# Minibinder variants against a hydrogenase maturation protease

A phenylalanine on a loop is the landmark of this site on the hydrogenase maturation protease from Candidatus Firestonebacteria. The neighbouring helices mix aliphatic side chains with polar and charged ones. The binder is a helical miniprotein of 68 residues.

Target sequence: MKEKKAVIIGIGSVLRKDDALGVRIVEVFEKKKSFGKKARLVCGDISGLDILKYFEKDVKVIVIDAADMKLPLGTVKAFKPEEIITKIEGPSGSTHGFNLTHTLEIAKSLNMADSIVIIGVQPDDASFGLELSKEIRILFPRIVKETAKIITALL

Starting binder: DEIVEAIEKKNKAELRRLLRLARGAYRFQRARVRRERGARGPASPDDVELLRFLRRVIRIVEETLARR

The predicted pose of the binder on its target:
């Protein structure tokens, strides 16, 4: 019997267009029942600090968030916490609260998880709005597919 | 107990950085818990537990630094 080895956490503000990318991606995984019993799926407007509530020893933590990586729109890329502390920012006007990267640094420093990976997705527009931007909506099926591919390789 | 072990293995520079991060997190969470109480009703038990956890981390780091 396989036991749960990962928690996949999609974060972002659903009130700020592409900032919701992490949430929207995990919502698709929930609808498709992706990854079976290998992973717990969590999403919502979870502040960076609240994410610690989902950490478990011996569980891989995978966080999905919109990130301005200065890359083409919809680019999906995986990072370790130490790679992102100074380089990845949320979209302009993000409402995550306490800095996510600092939260993940605390978690790593305290050995609160087996491993921690951030999957960043390059947004187009994080202004106020309830839907992903048009450009990101066009790319969204590809974004979901690439994200799932990365997650499967990490499991 | 595993938190204590993780903290005790760290050098002074690592402890000082963790202390800065934990104190920042604590101040943010304390302000959040206070706003919840002001808005209506008691703060979420989970939010209070996170506050308590951060306070514990700070105490252990401070004690570890004091011993060095």
């Amino acid at each position: 019997m396989k036991e749960k080895k990962a928690v996949i956490i999609g974060i972002g503000s659903v009130l700020r267009k592409d900032d919701a990318l992490g949430v929207r991606i995990v919502e698709v995984f929930e609808k498709k029942k992706s990854f079976g019993k290998k992973a717990r799926l969590v999403c919502g407007d979870i502040s960076g600090l609240d994410i610690l509530k989902y950490f478990e020893k011996d569980v891989k933590v995978i966080v999905i968030d919109a990130a301005d990586m200065k890359l083409p729109l919809g680019t999906v890329k995986a990072f370790k916490p130490e790679e992102i502390i100074t380089k990845i920012e949320g979209p302009s006007g993000s409402t995550h609260g306490f800095n996510l990267t600092h939260t993940l640094e605390i978690a790593k420093s305290l050995n609160m998880a087996d491993s921690i990976v951030i999957i960043g997705v390059q947004p187009d527009d994080a202004s106020f709005g309830l839907e992903l931007s048009k450009e990101i909506r066009i790319l969204f099926p590809r974004i979901v597919k690439e994200t799932a591919k990365i997650i499967t390789a990490l499991l | 107990d595993e938190i204590v072990e993780a903290i005790e293995k760290k050098n002074k520079a690592e402890l000082r950085r963790l202390l800065r991060l934990a104190r920042g997190a604590y101040r943010f969470q304390r302000a959040r818990v206070r706003r919840e109480r002001g808005a209506r009703g008691p703060a979420s038990p989970d939010d209070v537990e996170l506050l308590r956890f951060l306070r514990r981390v700070i105490r252990i780091v401070e004690e570890t630094l004091a011993r060095r």

All structures and binding changes here are computational predictions, not experimental observations. The starting design has no reliably placed binding mode. Each variant is made from, and compared with, the best design so far, and mutations always refer to the binder.

## 1. A31G

The predicted effect of A31G on affinity is detrimental. Neither version has a dependable position on the target, so contacts cannot explain the result. Glycine's flexibility may make helix 2 less stable, and A31 stays.

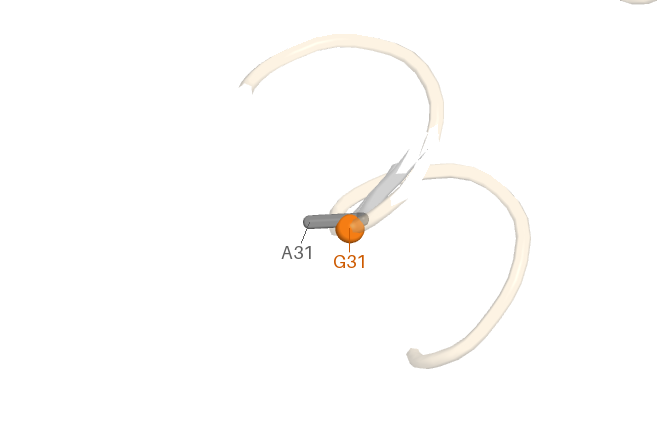
A31G, with the old binder laid onto the new pose and no target residue near enough to draw; close-ups show old side chains in gray, new ones in orange and target residues in blue. The close-ups each come from a single predicted structure, whose polar contacts are dashed; the text counts only contacts that most of the models share.

## 2. L18Y

L18Y is modelled as unfavorable for binding. It replaces an aliphatic side chain in helix 2 with a larger aromatic one bearing a hydroxyl. Placement remains uncertain, leaving the cause open, and leucine is kept.

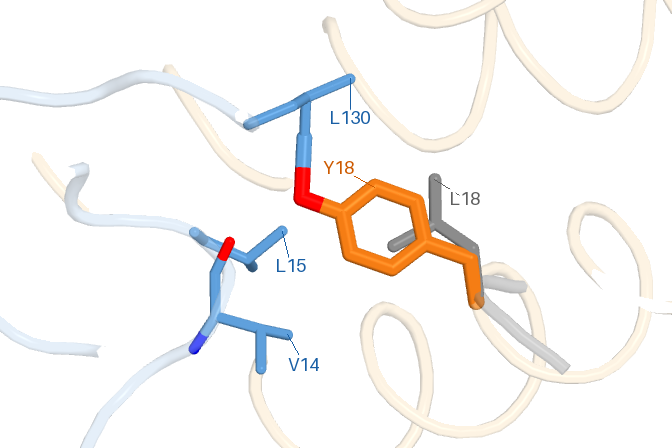
L18Y near target V14, L15 and L130, with the old binder laid onto the new pose.

## 3. R17L and L21V

Scoring R17L with L21V suggests poorer predicted binding. Helix 2 loses a positive charge and takes on a shorter, beta-branched residue about a turn away. With no trustworthy contacts, neither mutation can be singled out, and both are dropped.

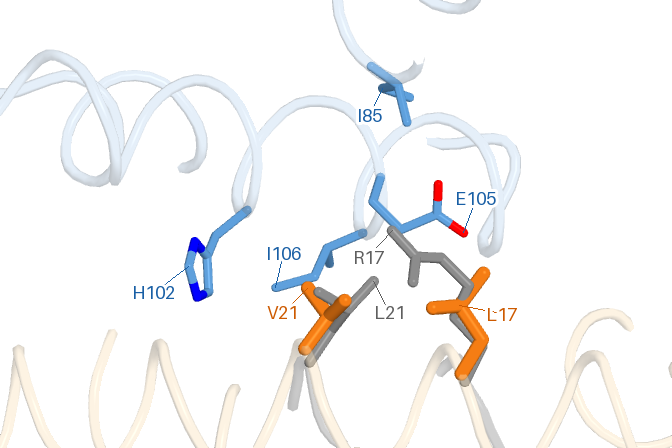
R17L and L21V with target I85, H102, E105 and I106.

## 4. L18R and A25V

Together, L18R and A25V lower the expected affinity. One puts a charge in place of a hydrophobic residue in helix 2, and the other adds bulk close to its backbone. The binding mode is still unresolved, and the pair is discarded.

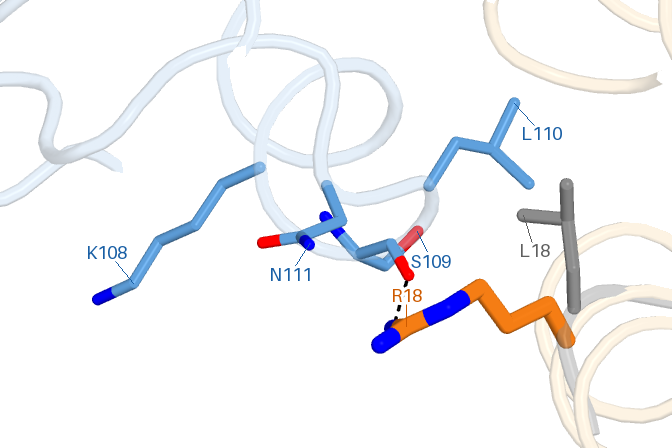
L18R near target K108, S109, L110 and N111, with the old binder laid onto the new pose.

## 5. A25V

On its own, A25V is predicted to be unfavorable for binding. It therefore needs no help from L18R to set the design back. The position may suit a small residue, but without reliable docking that is conjecture. Alanine remains.

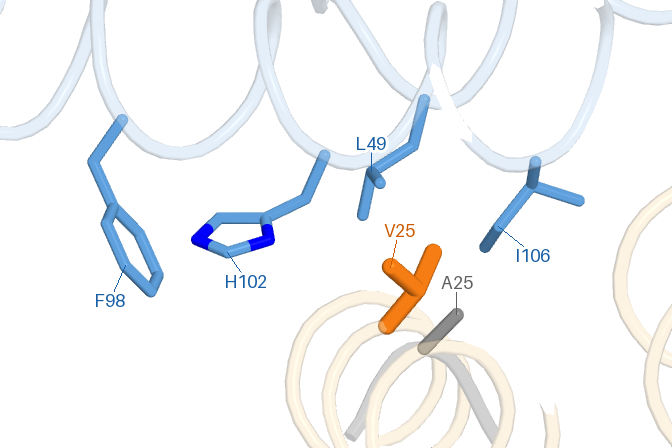
A25V with target L49, F98, H102 and I106.

## 6. I3N

Calculations for I3N suggest poorer binding to the target. Asparagine is polar and less inclined to form a helix than isoleucine, which could unsettle helix 1. No firm interface is available to support that explanation, and I3 stays.

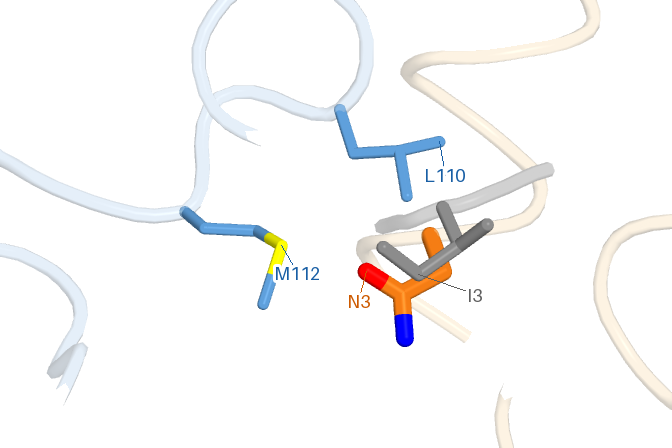
I3N with target L110 and M112.

## 7. A25R and R32Y

The computed effect of A25R with R32Y on affinity is detrimental. The pair moves a positive charge about two turns along helix 2 and introduces an aromatic ring. Their separate effects are unknown and the binder's placement is still doubtful, so the starting design stands.

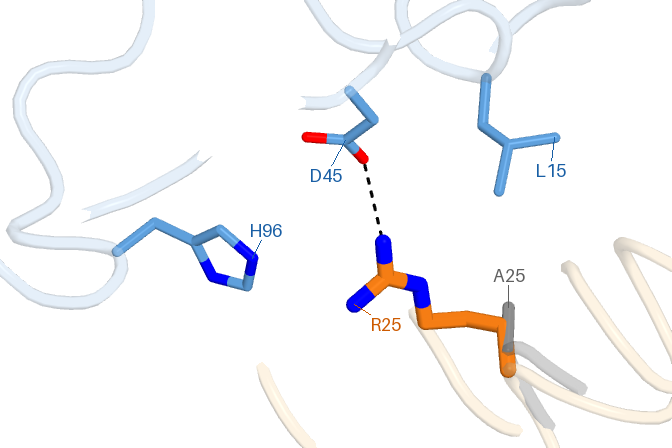
A25R near target L15, D45 and H96, with the old binder laid onto the new pose.

## 8. A25L

A25L comes out as unfavorable for predicted binding and is not kept. Leucine suits helices well, so poor helix propensity cannot account for every setback here. Size is a more consistent guess, since valine, arginine and leucine are all larger than alanine, though none yields a credible docking.

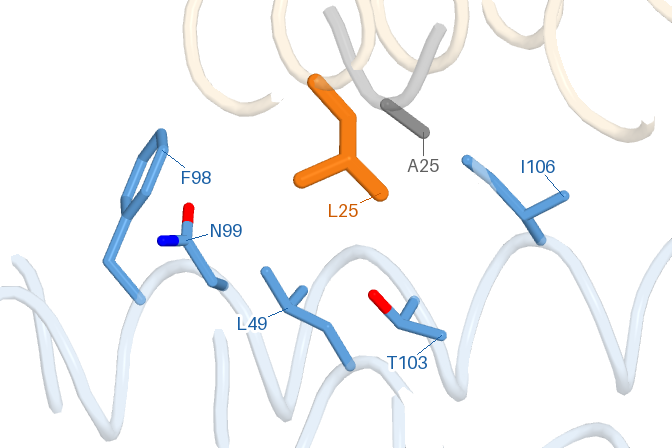
A25L with target L49, F98, N99, T103 and I106.

## 9. D47N

Modelling D47N suggests better binding to the target. The binder now takes up a defined position, with N47 in helix 3 hydrogen bonding to target K53. The amide keeps roughly the shape of aspartate without its charge, which may help because the acidic target residue D50 lies nearby. This variant becomes the best design so far.

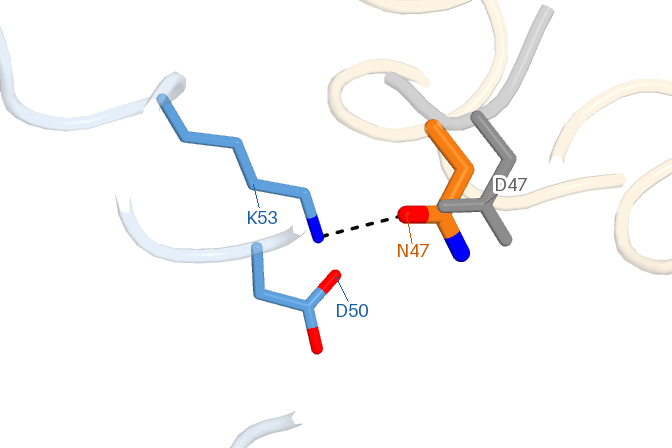
D47N with target D50 and K53.

## 10. A6V

The predicted effect of A6V on affinity is strongly beneficial. In helix 1, alanine already rests against target L110, and valine keeps that contact while also reaching N111. Binder E2 loses its contact with target K57. The added methyl groups plausibly cover this end of the site more fully, although the gain is large for so modest a change. V6 is carried forward with N47.

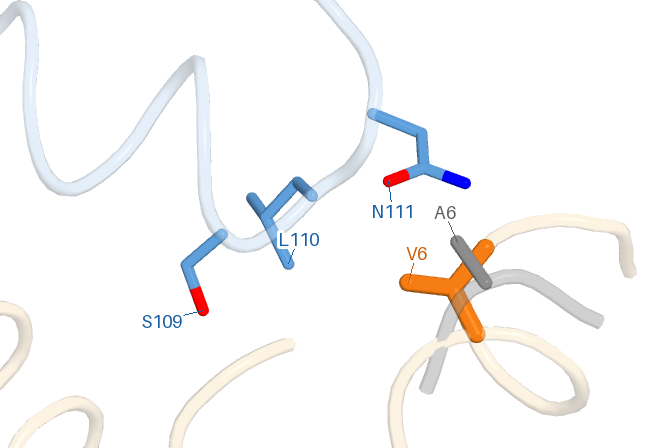
A6V with target S109, L110 and N111.

## 11. G24A and D46S

G24A with D46S is computed to be favorable for binding. Position 24 only grazes target F98 before and after, so any benefit from alanine may come from steadying helix 2. In helix 3, D46 lies against target K53, and serine keeps that contact while adding a hydrogen bond. Either mutation could be responsible, and both join the best design so far.

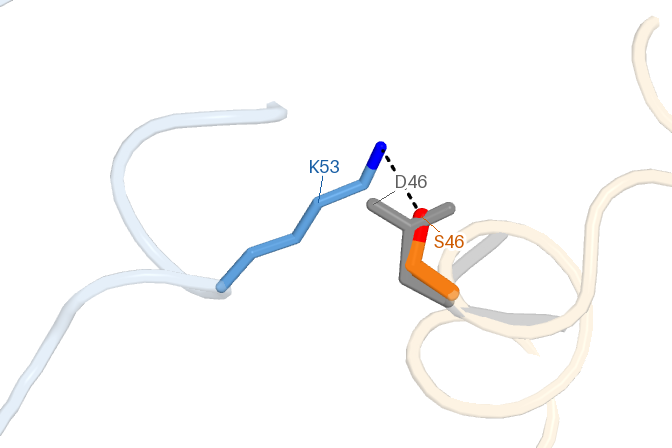
D46S with target K53.

## 12. S46I and L50R

Scoring S46I with L50R suggests much poorer predicted binding, and the binder no longer docks reliably. Isoleucine cannot supply the side-chain hydrogen bond that S46 makes to target K53. Arginine brings a positive charge to where binder L50 nestles against target L49, L52 and K53. Both are plausible liabilities, and neither is retained.

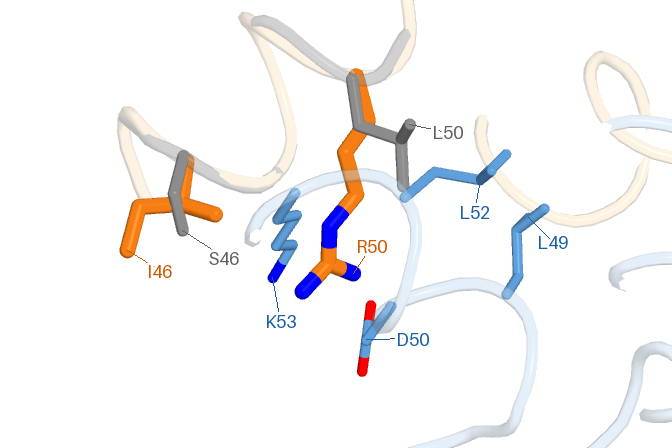
S46I and L50R near target L49, D50, L52 and K53, with the variant laid onto the earlier design's pose.

## 13. L21I and A22E

Combining L21I and A22E reduces the expected affinity. In helix 2, L21 lies across target H102, E105 and I106, whereas isoleucine meets only the latter two. E22 presses against I106, which alanine only brushes, placing an acid beside a hydrophobic side chain.

Binder L18 gains contact with target S109, but binder K10 loses a hydrogen bond to it. The new contacts apparently fail to offset the losses, and both mutations are set aside.

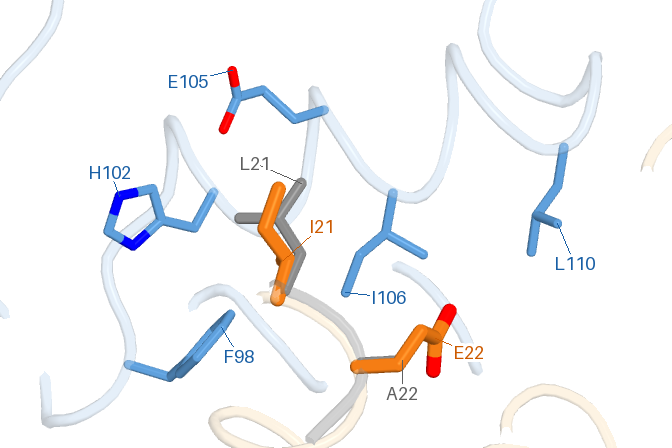
L21I and A22E with target F98, H102, E105, I106 and L110.

## 14. L50Y

L50Y is predicted to be highly unfavorable for binding. Leucine contacts target L49, L52 and K53, while tyrosine lies against G48, L49 and T103 and hydrogen bonds to T103. The whole binder shifts: L18 reaches target I106, F28 touches target N99, and Q29 hydrogen bonds to N99.

In exchange, binder L21 leaves target I106, and A25 leaves target L49 and F98. Leucine's shape probably holds the binder in an alignment that the new polar contacts cannot make up for. L50 stays.

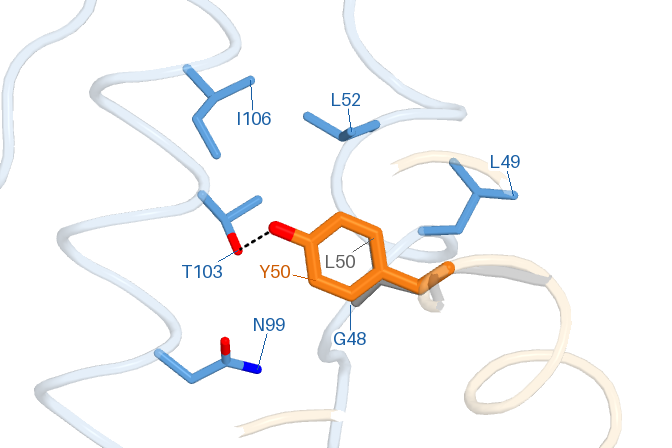
L50Y near target G48, L49, L52, N99, T103 and I106, with the old binder laid onto the new pose.

## 15. S46I and L50H

Calculations for S46I with L50H suggest far poorer binding, again without a dependable binding mode. The hydroxyl that bonds to target K53 is gone, and a polar ring replaces the leucine that meets target L49 and L52. Because S46I accompanies both histidine and arginine at position 50, its share of the loss is unknown. The variant is discarded.

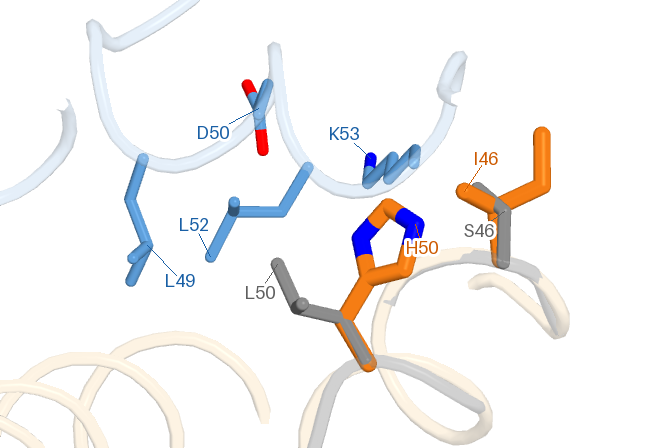
S46I and L50H near target L49, D50, L52 and K53, with the variant laid onto the earlier design's pose.

## 16. R32E and L50M

The modelled effect of R32E with L50M on affinity is severely detrimental. R32 in helix 2 forms a salt bridge with target D50, despite sitting close to the like charge of K53. Glutamate makes no lasting contact. Methionine still meets target L49 and L52 but loses K53.

Binder N47 also loses its hydrogen bond to K53, and F28 leaves target S47. A new salt bridge from binder E2 to target K57 and a contact from L18 to target L110 do not compensate. The pair seems to loosen the interface around target D50 and K53, and neither mutation is kept.

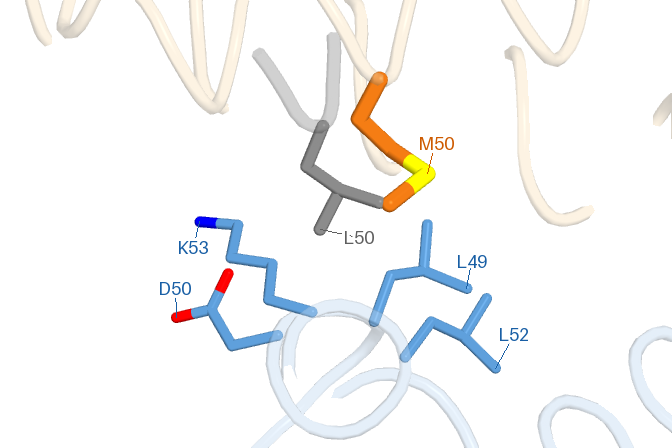
L50M with target L49, D50, L52 and K53.

## 17. V57Y

V57Y is expected to be markedly unfavorable for binding. Valine in helix 3 sits against target L110, and tyrosine keeps that contact while hydrogen bonding to S109. Binder L18 also reaches S109. However, binder I7 loses L110, and K10 loses its hydrogen bonding to S109, including the backbone. The bulky ring may crowd these neighbours away from the target, so valine remains.

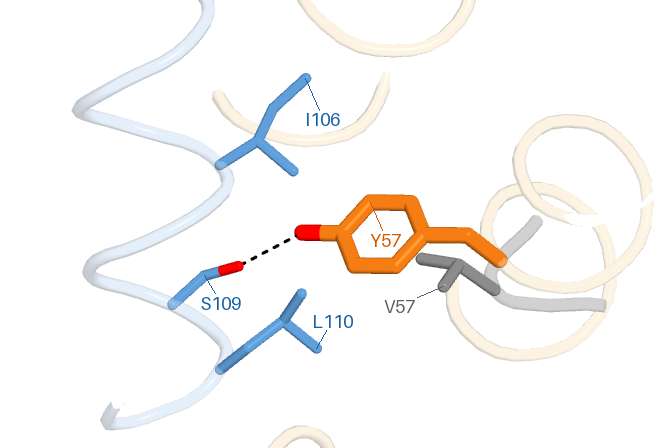
V57Y with target I106, S109 and L110.

## The resulting design

The overall best is variant 11, which carries A6V, G24A, D46S and D47N. Its predicted binding is far better than that of the starting design, and its interface is modelled with confidence.

Final binder: DEIVEVIEKKNKAELRRLLRLARAAYRFQRARVRRERGARGPASPSNVELLRFLRRVIRIVEETLARR

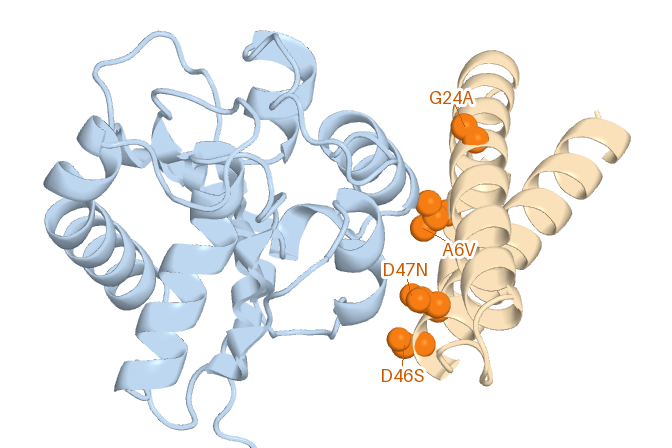
The final complex, with the target in pale blue, the binder in pale orange and side chains that differ from the start as orange spheres.

## What the predictions favor at this site

The predictions favor closely fitted hydrophobic side chains along the target's nonpolar surface. Binder V6, I7, F53 and V57 gather around target L110, with valine clearly preferred to alanine at position 6. Binder L21 covers target H102, E105 and I106. A small A25 and an aromatic F28 both meet target L49 and F98, with Q29 also against L49. Binder L50 fits against target L49, L52 and K53, and every variant that replaces it fares far worse, though only tyrosine is tested alone.

Around target K53, the favored design uses the neutral polar residues S46 and N47 in place of aspartates, with the evidence clearest for N47. Positive side chains serve elsewhere: binder R32 pairs with target D50, R17 pairs with target E105, and K10 hydrogen bonds to target S109. These roles rest mainly on the modelled contacts, since none of the three is mutated alone.

The predictions argue against enlarging binder position 25, placing tyrosine at 50 or 57, or accepting a new hydrogen bond at the cost of established contacts.